Side-chain substitutions in a minibinder for the capsid maturation protease

An arginine on one strand of the capsid maturation protease, the target here, meets three acidic side chains of the starting binder at once. That binder is a 63-residue miniprotein with three helices. All structures and binding outcomes described here are predictions from modelled complexes, not measurements.

Target sequence: MEFTEVSNEDDVATIEVTGRGFTGTAKVTIAAGIWPVHDIEDCLAPCVHVRFADGVVINGKSYDNWRCNSSFHPYWHGREQREVLTNRGMQKLPYMADTGARYGELTDSARNKLRELTTMVADKYLTTEASKAAIVRSAQYKVVDAITEKEKAEAEVQARIDELASARSYLAEMEQL

Starting binder sequence: HILSPEEMPTFLFDVVDDLREEGITDRDELEEIMTAQFARATGLSEERARRYVRSLLDSRMPR

Backbone model:
């Protein structure tokens, strides 16, 4: 089983997967987050996410229009030790590959092939550079959120200015009675 | 019926991708829907579930 990168735009890679009864096209993304079993407050660790939106063939069986998702993520009992860049610097963390719980029709063999693929994809895409990009992107979104809240507060101030102007106009009208 | 801890990240990736493909792109709307679904699937409180949902969304989109 092997894969080839077809494109990589805006931190989303598209790969084609072939061999050993596996065929499909997937989107690969890197996201950084706090995951349940890390128990490390405010530590953002990277995850690799693999999504087959246009269907996949596994062990000769076609899964048309099926969303076959898998991820490679930090997990306390993970057997894949990875040295990764976090927002707190380089950390050596246990990782695991897992498949989406929503794919209950997959056999154990097919699930294991998805886990194997996801680990292989992570070997290429879970880099210090990708981790930094994911962390910086999270920080960029926080800046956008702050700007949005600032603009909202400015609109509230303007509403109060308008209310004051209306009240003054009413007072002037009443004084002319 | 209750998600194990190792299934939690893939679940959240699935849900956000599905909701966006269904046309739900508003960050606040995604957060509320995902938080409710994740809390139900994990047994976490909504407060704790929201922390994981926010962590994922913060890396993928603005509020």
């Amino acid at each position: 089983m092997e894969f080839t990168e077809v494109s990589n735009e805006d931190d989303v890679a598209t790969i084609e997967v072939t061999g050993r009864g596996f065929t499909g096209t997937a989107k690969v993304t890197i996201a950084a987050g706090i995951w349940p079993v890390h128990d490390i407050e405010d530590c953002l660790a990277p995850c690799v996410h693999v999504r087959f939106a246009d269907g996949v063939v596994i062990n000769g069986k076609s899964y048309d229009n099926w969303r076959c998702n898998s991820s490679f993520h930090p997990y306390w009992h993970g057997r894949e030790q990875r040295e990764v860049l976090t927002n707190r610097g380089m950390q050596k963390l246990p990782y695991m590959a897992d498949t989406g719980a929503r794919y209950g029709e997959l056999t154990d063999s097919a699930r294991n092939k998805l886990r194997e693929l996801t680990t292989m994809v992570a070997d290429k895409y879970l880099t210090t550079e990708a981790s930094k990009a994911a962390i910086v992107r999270s920080a960029q979104y926080k800046v956008v959120d702050a700007i949005t809240e600032k603009e909202k507060a400015e609109a509230e101030v303007q509403a109060r200015i308008d209310e004051l102007a209306s009240a003054r106009s009413y007072l002037a009208e009443m004084e002319q009675l | 019926h209750i998600l194990s801890p190792e299934e939690m990240p893939t679940f959240l990736f699935d849900v956000v991708d599905d909701l966006r493909e269904e046309g739900i792109t508003d960050r606040d709307e995604l957060e509320e829907i995902m938080t409710a679904q994740f809390a139900r699937a994990t047994g976490l409180s909504e407060e704790r579930a929201r922390r994981y949902v926010r962590s994922l969304l913060d890396s993928r989109m603005p509020r």

The arginine is target R51, and its partners are D17, D18 and E21 on binder helix 1. On the same helix, P9 and F13 lie against target W35. Binder helix 3 runs along the target segment from A31 to P36, and the binder's tail reaches the target helix bearing Y141 and D145. Each round compares a variant with the current lead, which at first is the starting design.

1. E7M, in helix 1, has a negative predicted effect. Binder E7 only grazes target D98 and A101, and the methionine variant cannot be placed on the target with confidence. Such marginal contacts do not explain the cost of replacing a charged side chain with a nonpolar one. The starting design remains the current lead.

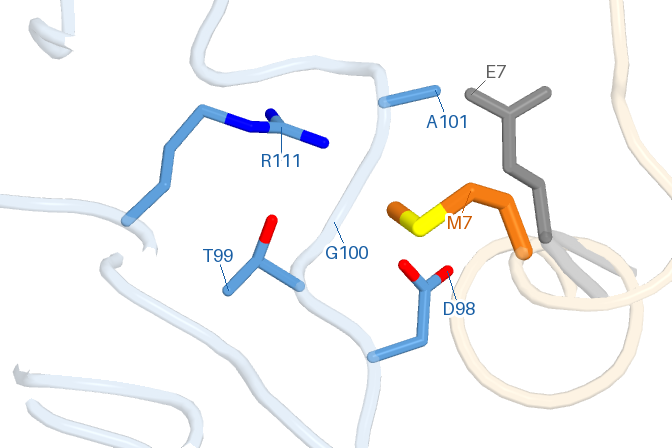
E7M is overlaid on the earlier pose, with the old side chain gray, the new one orange, and target residues including D98, T99 and A101 blue. Each close-up shows one of several predicted models, with close polar atoms joined by dashes; only those that persist from model to model count as bonds in the text.

2. With E6P+S59R, in helices 1 and 3, the modelled interaction gets much weaker. Binder E6 hydrogen-bonds to target H73 and Y75, while S59 fits against target A31 and A32. The variant has no reliable pose. Proline removes both a carboxylate and a backbone NH, and arginine may be too large for the space serine occupies, so either could be responsible. Neither is kept.

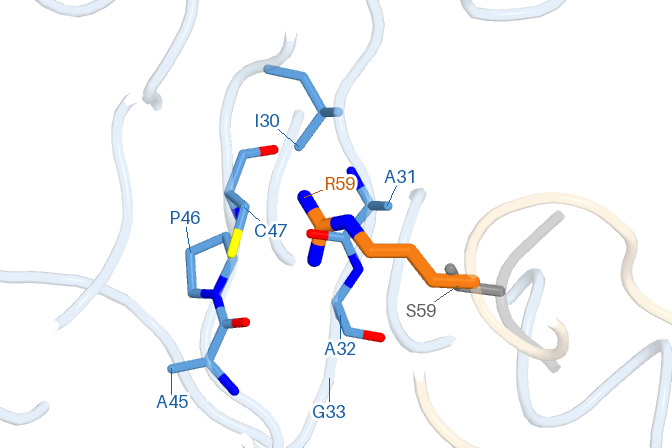
S59R is overlaid on the earlier pose near target A31, A32 and G33.

3. F13M+V15A, both in helix 1, has a large positive predicted effect. Binder F13 contacts target A31, W35, C47, H49 and S71. Methionine keeps A31, W35 and H49, gives up the other two and adds T29. Binder V15 only brushes target R102, and alanine has no persistent contact. Between the two positions, binder D14 gains a hydrogen bond to target H49 and a salt bridge to target R51, while D17 loses its bond to H49. A flexible side chain in place of a rigid ring may let the helix settle better against the strands, although the two substitutions are not tested separately. The pair is carried forward in the current lead.

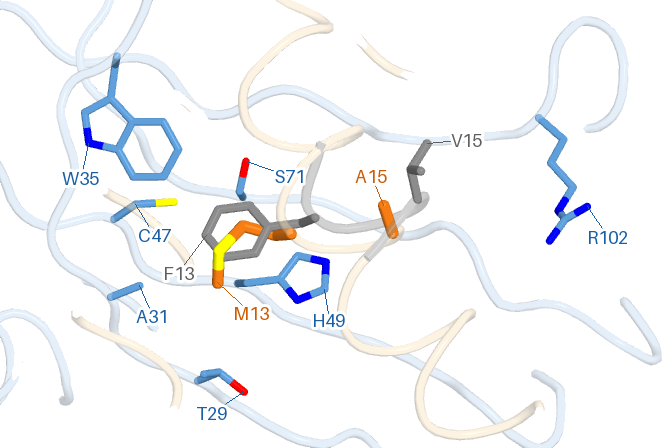
F13M and V15A are shown with target T29, A31, W35, C47, H49, S71 and R102.

4. R27L, in helix 2, makes the modelled interaction much weaker. Binder R27 rests against target Y141, whereas leucine finds no lasting partner. Farther away, binder M13 loses contact with target T29 and W35. Arginine's long chain and flat, charged end suit an aromatic neighbour, and leucine may simply fall short of it. The current lead stands.

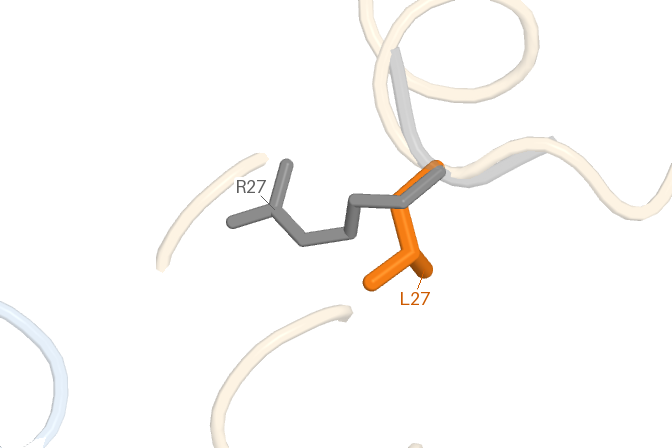
R27L is shown with the old binder overlaid on the new pose and no target residue near enough to draw.

5. For D14W+P62I, in helix 1 and the tail, the predicted effect is strongly negative. Binder D14 bonds to target H49 and R51, and the backbone of P62 hydrogen-bonds to target Y141. No dependable complex emerges for the variant. Tryptophan is bulky and cannot form aspartate's salt bridge, which offers one explanation, but replacing proline may also loosen the tail. Both substitutions are dropped.

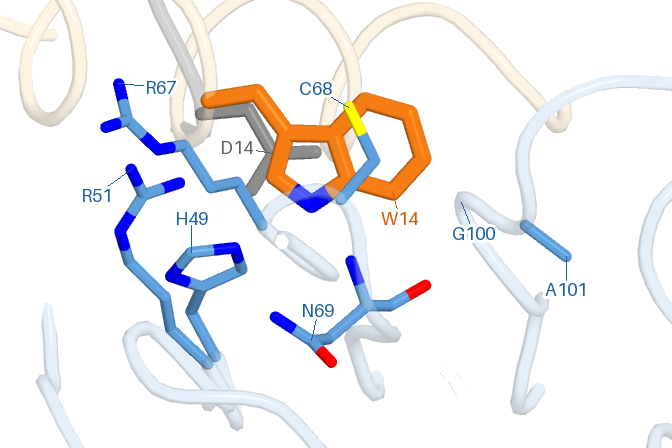
D14W is overlaid on the earlier pose near target H49, R51, R67 and N69.

6. R27M gives a much weaker modelled interaction. Methionine does not maintain the contact with target Y141, and binder M13 again parts from target T29 and W35. A flexible, unbranched side chain is apparently no substitute for arginine at this helix 2 position, so R27 stays.

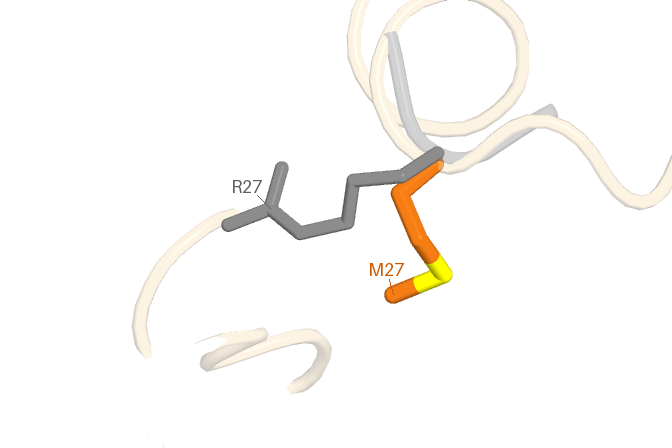
R27M is shown with the old binder overlaid on the new pose and no target residue within drawing range.

7. The predicted effect of R27Q is large and negative. The variant's placement is too uncertain to show what becomes of the contact with target Y141. Glutamine is polar but neutral and shorter than arginine. Together with leucine and methionine, it suggests that the position needs arginine's reach, its charge or both. The current lead is unchanged.

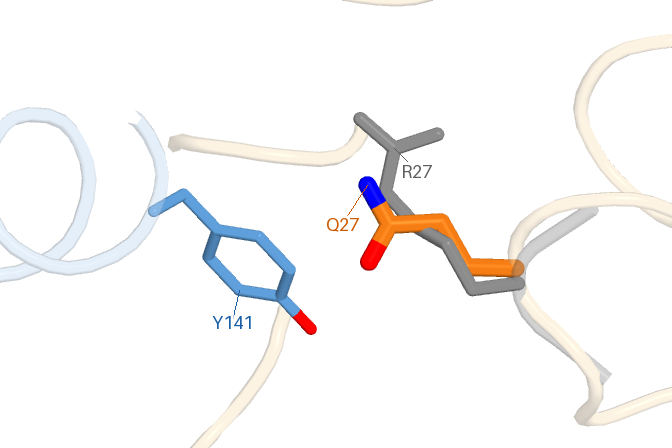
R27Q is overlaid on the earlier pose beside target Y141.

8. D14Y+S55T, in helices 1 and 3, weakens the modelled interaction sharply. In the current lead, D14 engages target H49 and R51, while S55 sits against target G33 and I34 and hydrogen-bonds to the I34 backbone. The variant yields no trustworthy pose. Tyrosine removes a charge that complements the target arginine, and threonine adds a methyl group where room may be scarce. Their effects cannot be separated, and neither is kept.

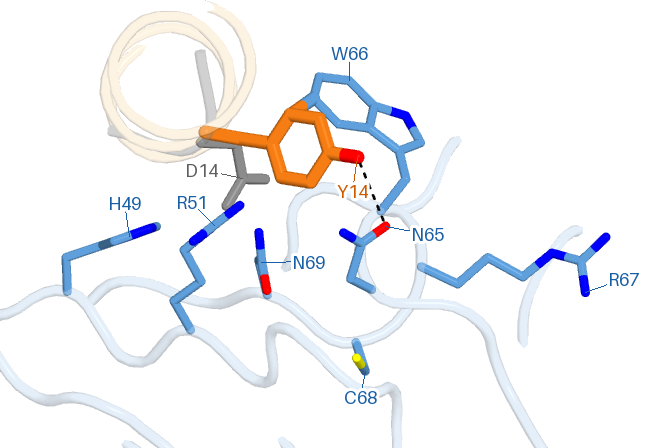
D14Y is shown among target residues including H49, R51, R67 and N69.

9. With E6G, early in helix 1, the modelled interaction gets stronger. Glycine keeps the backbone hydrogen bond to target H73 but gives up glutamate's contacts with target Y75 and M96. Binder P5 now lies against target V37 and Y75, and binder H1 reaches target R102, although M13 loses target W35 and R63 loses some packing. Removing the side chain may let the start of the helix approach the target loops more comfortably. G6 joins the current lead.

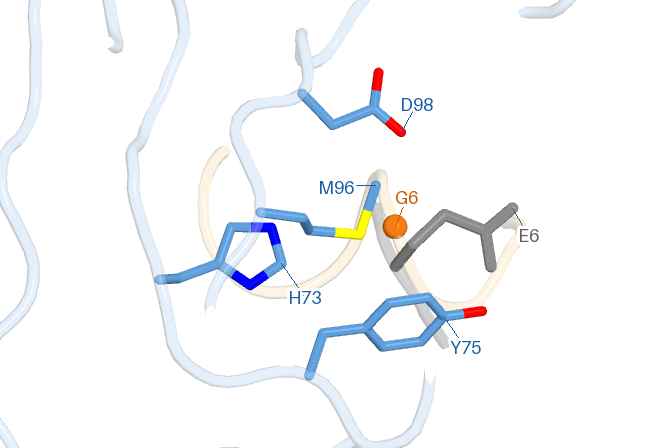
E6G is shown with target H73, Y75, M96 and D98.

10. D18F+D58F, in helices 1 and 3, has a strongly negative predicted effect. Binder D18 forms a salt bridge with target R51, and phenylalanine puts no stable contact in its place. Binder D14 loses its bridge to that arginine too. At position 58, phenylalanine gives up a salt bridge to target K142 but lies along target S138, Y141, K142 and D145 and gains a backbone hydrogen bond to S138. The disrupted charge pairing around target R51 looks the likelier cause, though this round does not isolate it. The pair is set aside.

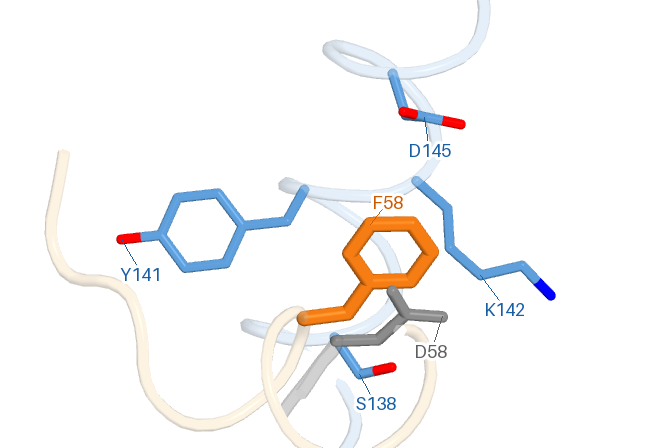
D58F is shown with target S138, Y141, K142 and D145.

11. T10H+D14Y, on successive turns of helix 1, leaves the modelled interaction much weaker. Binder T10 nestles among target N69, S70, T99 and G100 and hydrogen-bonds to target S71 and D98. Histidine retains only a bond to D98. Binder Y14 touches target R102 in place of aspartate's partners H49, N69 and R51, and the whole binder shifts. The two rings probably cannot fit where small polar side chains make short bonds. The current lead keeps T10 and D14.

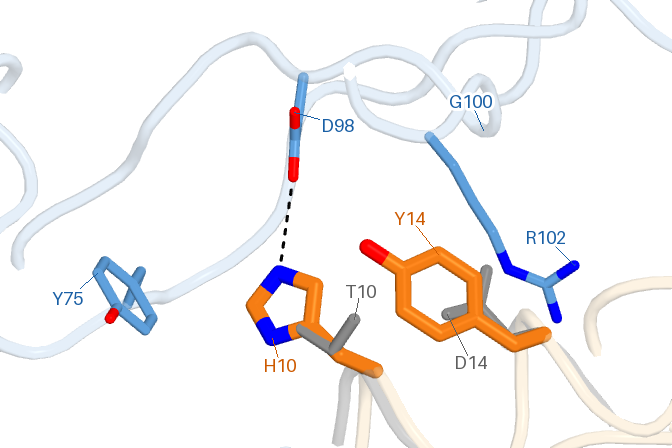
T10H and D14Y are shown with target Y75, D98, G100 and R102, with the old binder overlaid on the new pose.

12. For P9L+D18Y, both in helix 1, the predicted effect is strongly negative. Binder P9 fits against target W35 and H73, and D18 pairs with target R51. The variant cannot be positioned reliably. Leucine may match the two aromatic rings less well than compact proline does, and tyrosine removes the same charge lost in round 10. Neither substitution is carried forward.

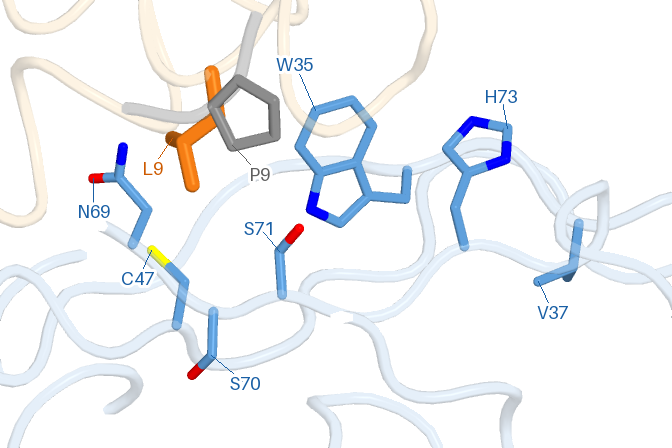
P9L is shown among target residues including W35, V37 and H73.

13. E21R, farther along helix 1, makes the modelled interaction much weaker. The salt bridge from binder E21 to target R51 disappears, and the new arginine has no steady partner. Binder Y52 also loses its contacts with target D39. This single substitution puts a positive charge near another positive charge, and it gives the most direct evidence that target R51 favors acidic neighbours. E21 is retained.

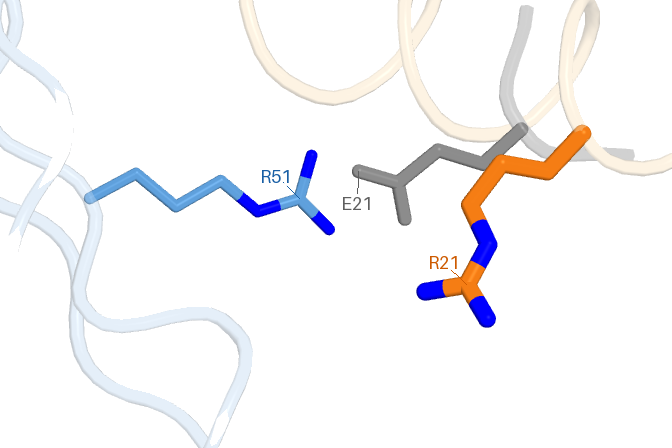
E21R is shown with target R51.

14. D58Y, in helix 3, has a positive predicted effect. Binder D58 touches target S138 and Y141 and forms a salt bridge with target K142. Tyrosine trades that bridge for packing across all three residues and target D145, a hydrogen bond to D145 and a backbone-to-backbone bond with S138. Elsewhere, binder M8 and P9 gain target V37 and M13 regains target W35, while P5 and T10 lose some packing. A broad ring with a polar tip seems to suit this helical surface. Phenylalanine packs similarly in round 10, which adds to the suspicion of D18F there, although it lacks tyrosine's hydroxyl. Y58 enters the current lead.

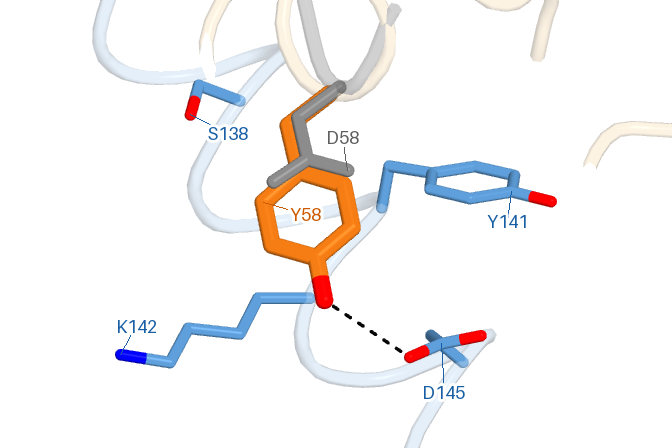
D58Y is shown with target S138, Y141, K142 and D145.

15. With H1Y+R63Y, at the binder's two ends, the modelled interaction gets weaker. Binder Y1 loses histidine's contact with target R102. Binder R63 only skims the target helix, whereas Y63 lies against target Q140 and V144 and makes a backbone hydrogen bond to Q140. Meanwhile, binder R27 loses its packing with target Y141 and its salt bridge to target D145, and the binder's own R51 loses a bridge to target D39. These losses may outweigh the gains at the tail. The current lead stays as it is.

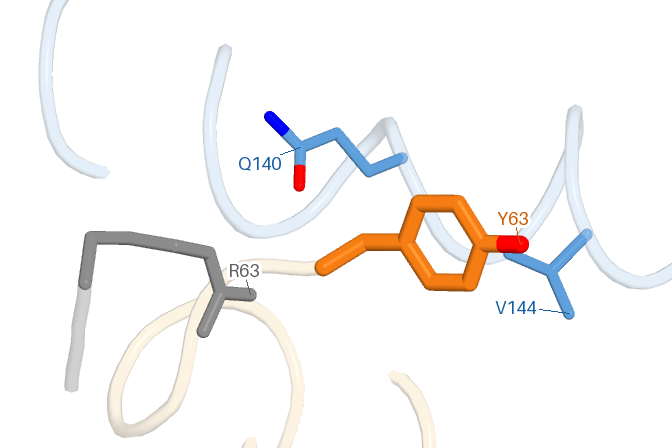
R63Y is shown with target Q140 and V144, with the old binder overlaid on the new pose.

16. F38L+S59T, in helices 2 and 3, has a large negative predicted effect. Binder F38 reaches target P36, a contact the smaller leucine does not hold. T59 preserves serine's contacts with target A31 and A32 and adds a backbone hydrogen bond to target R137. Binder M8 and P9 lose target V37, and M13 loses target W35. Removing the ring beside P36 may unsettle packing along this target loop, but threonine's extra bulk could also contribute. Both substitutions are dropped.

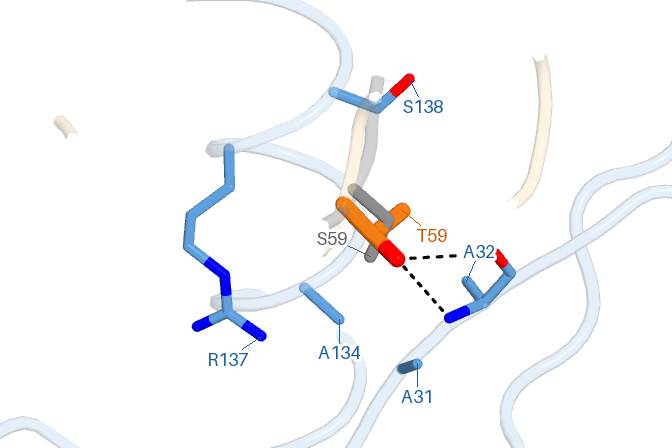
S59T is shown with target A31, A32, A134, R137 and S138.

17. S55V, in helix 3, weakens the modelled interaction greatly. Binder S55 hydrogen-bonds to the backbone of target I34. Valine touches target G33, I34 and L44 but has no hydroxyl to make that bond, and binder helix 1 again loses contacts with target W35 and V37. Added nonpolar contact apparently does not repay the loss of a partner for the target backbone. S55 stays.

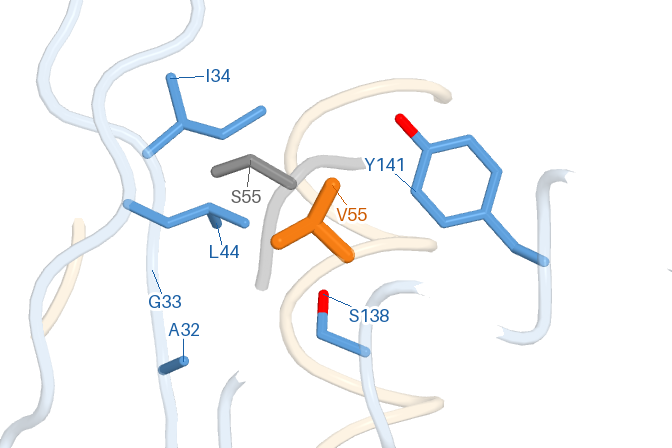
S55V is shown among target residues including G33, I34 and L44.

The best design of the series is the current lead from round 14, which carries E6G+F13M+V15A+D58Y. Its modelled interaction is much stronger than that of the starting design, and its interface is predicted with confidence.

Final binder sequence: HILSPGEMPTFLMDAVDDLREEGITDRDELEEIMTAQFARATGLSEERARRYVRSLLYSRMPR

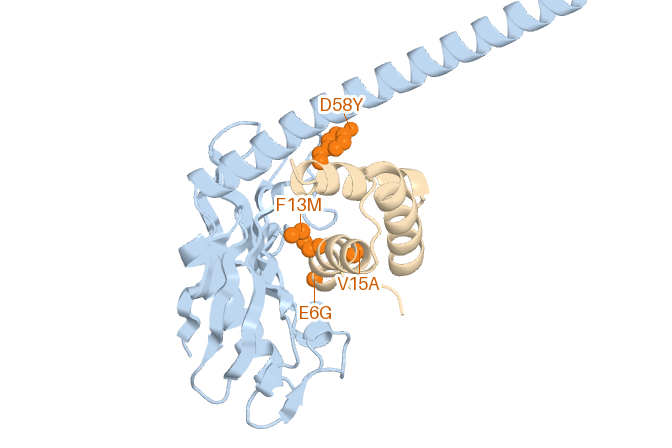
The final complex is shown with the target pale blue, the binder pale orange and the side chains that differ from the start as orange spheres.

The predictions favor a binder that surrounds target R51 with acidic side chains, here D14, D17, D18 and E21. Every variant that replaces D14, D18 or E21 with an aromatic or positive residue fares much worse, though only E21R is tested alone. Earlier in helix 1, the favored pattern is glycine at 6, proline at 9 against target W35 and H73, and a small hydrogen-bonding residue at 10 beside target S71. Flexible methionine at 13 and alanine at 15 are supported as a pair.

Facing the target helix, the predictions favor arginine at binder position 27 and tyrosine at 58, both engaging target Y141 and D145. Along target A31 to P36, they favor serine at 55 for its bond to the backbone and, less certainly, serine at 59 and phenylalanine at 38. The changes to avoid are reversing or removing charge near target R51, crowding positions 10 and 14 with rings, putting a shorter neutral residue at 27, and exchanging the hydroxyl at 55 for nonpolar bulk.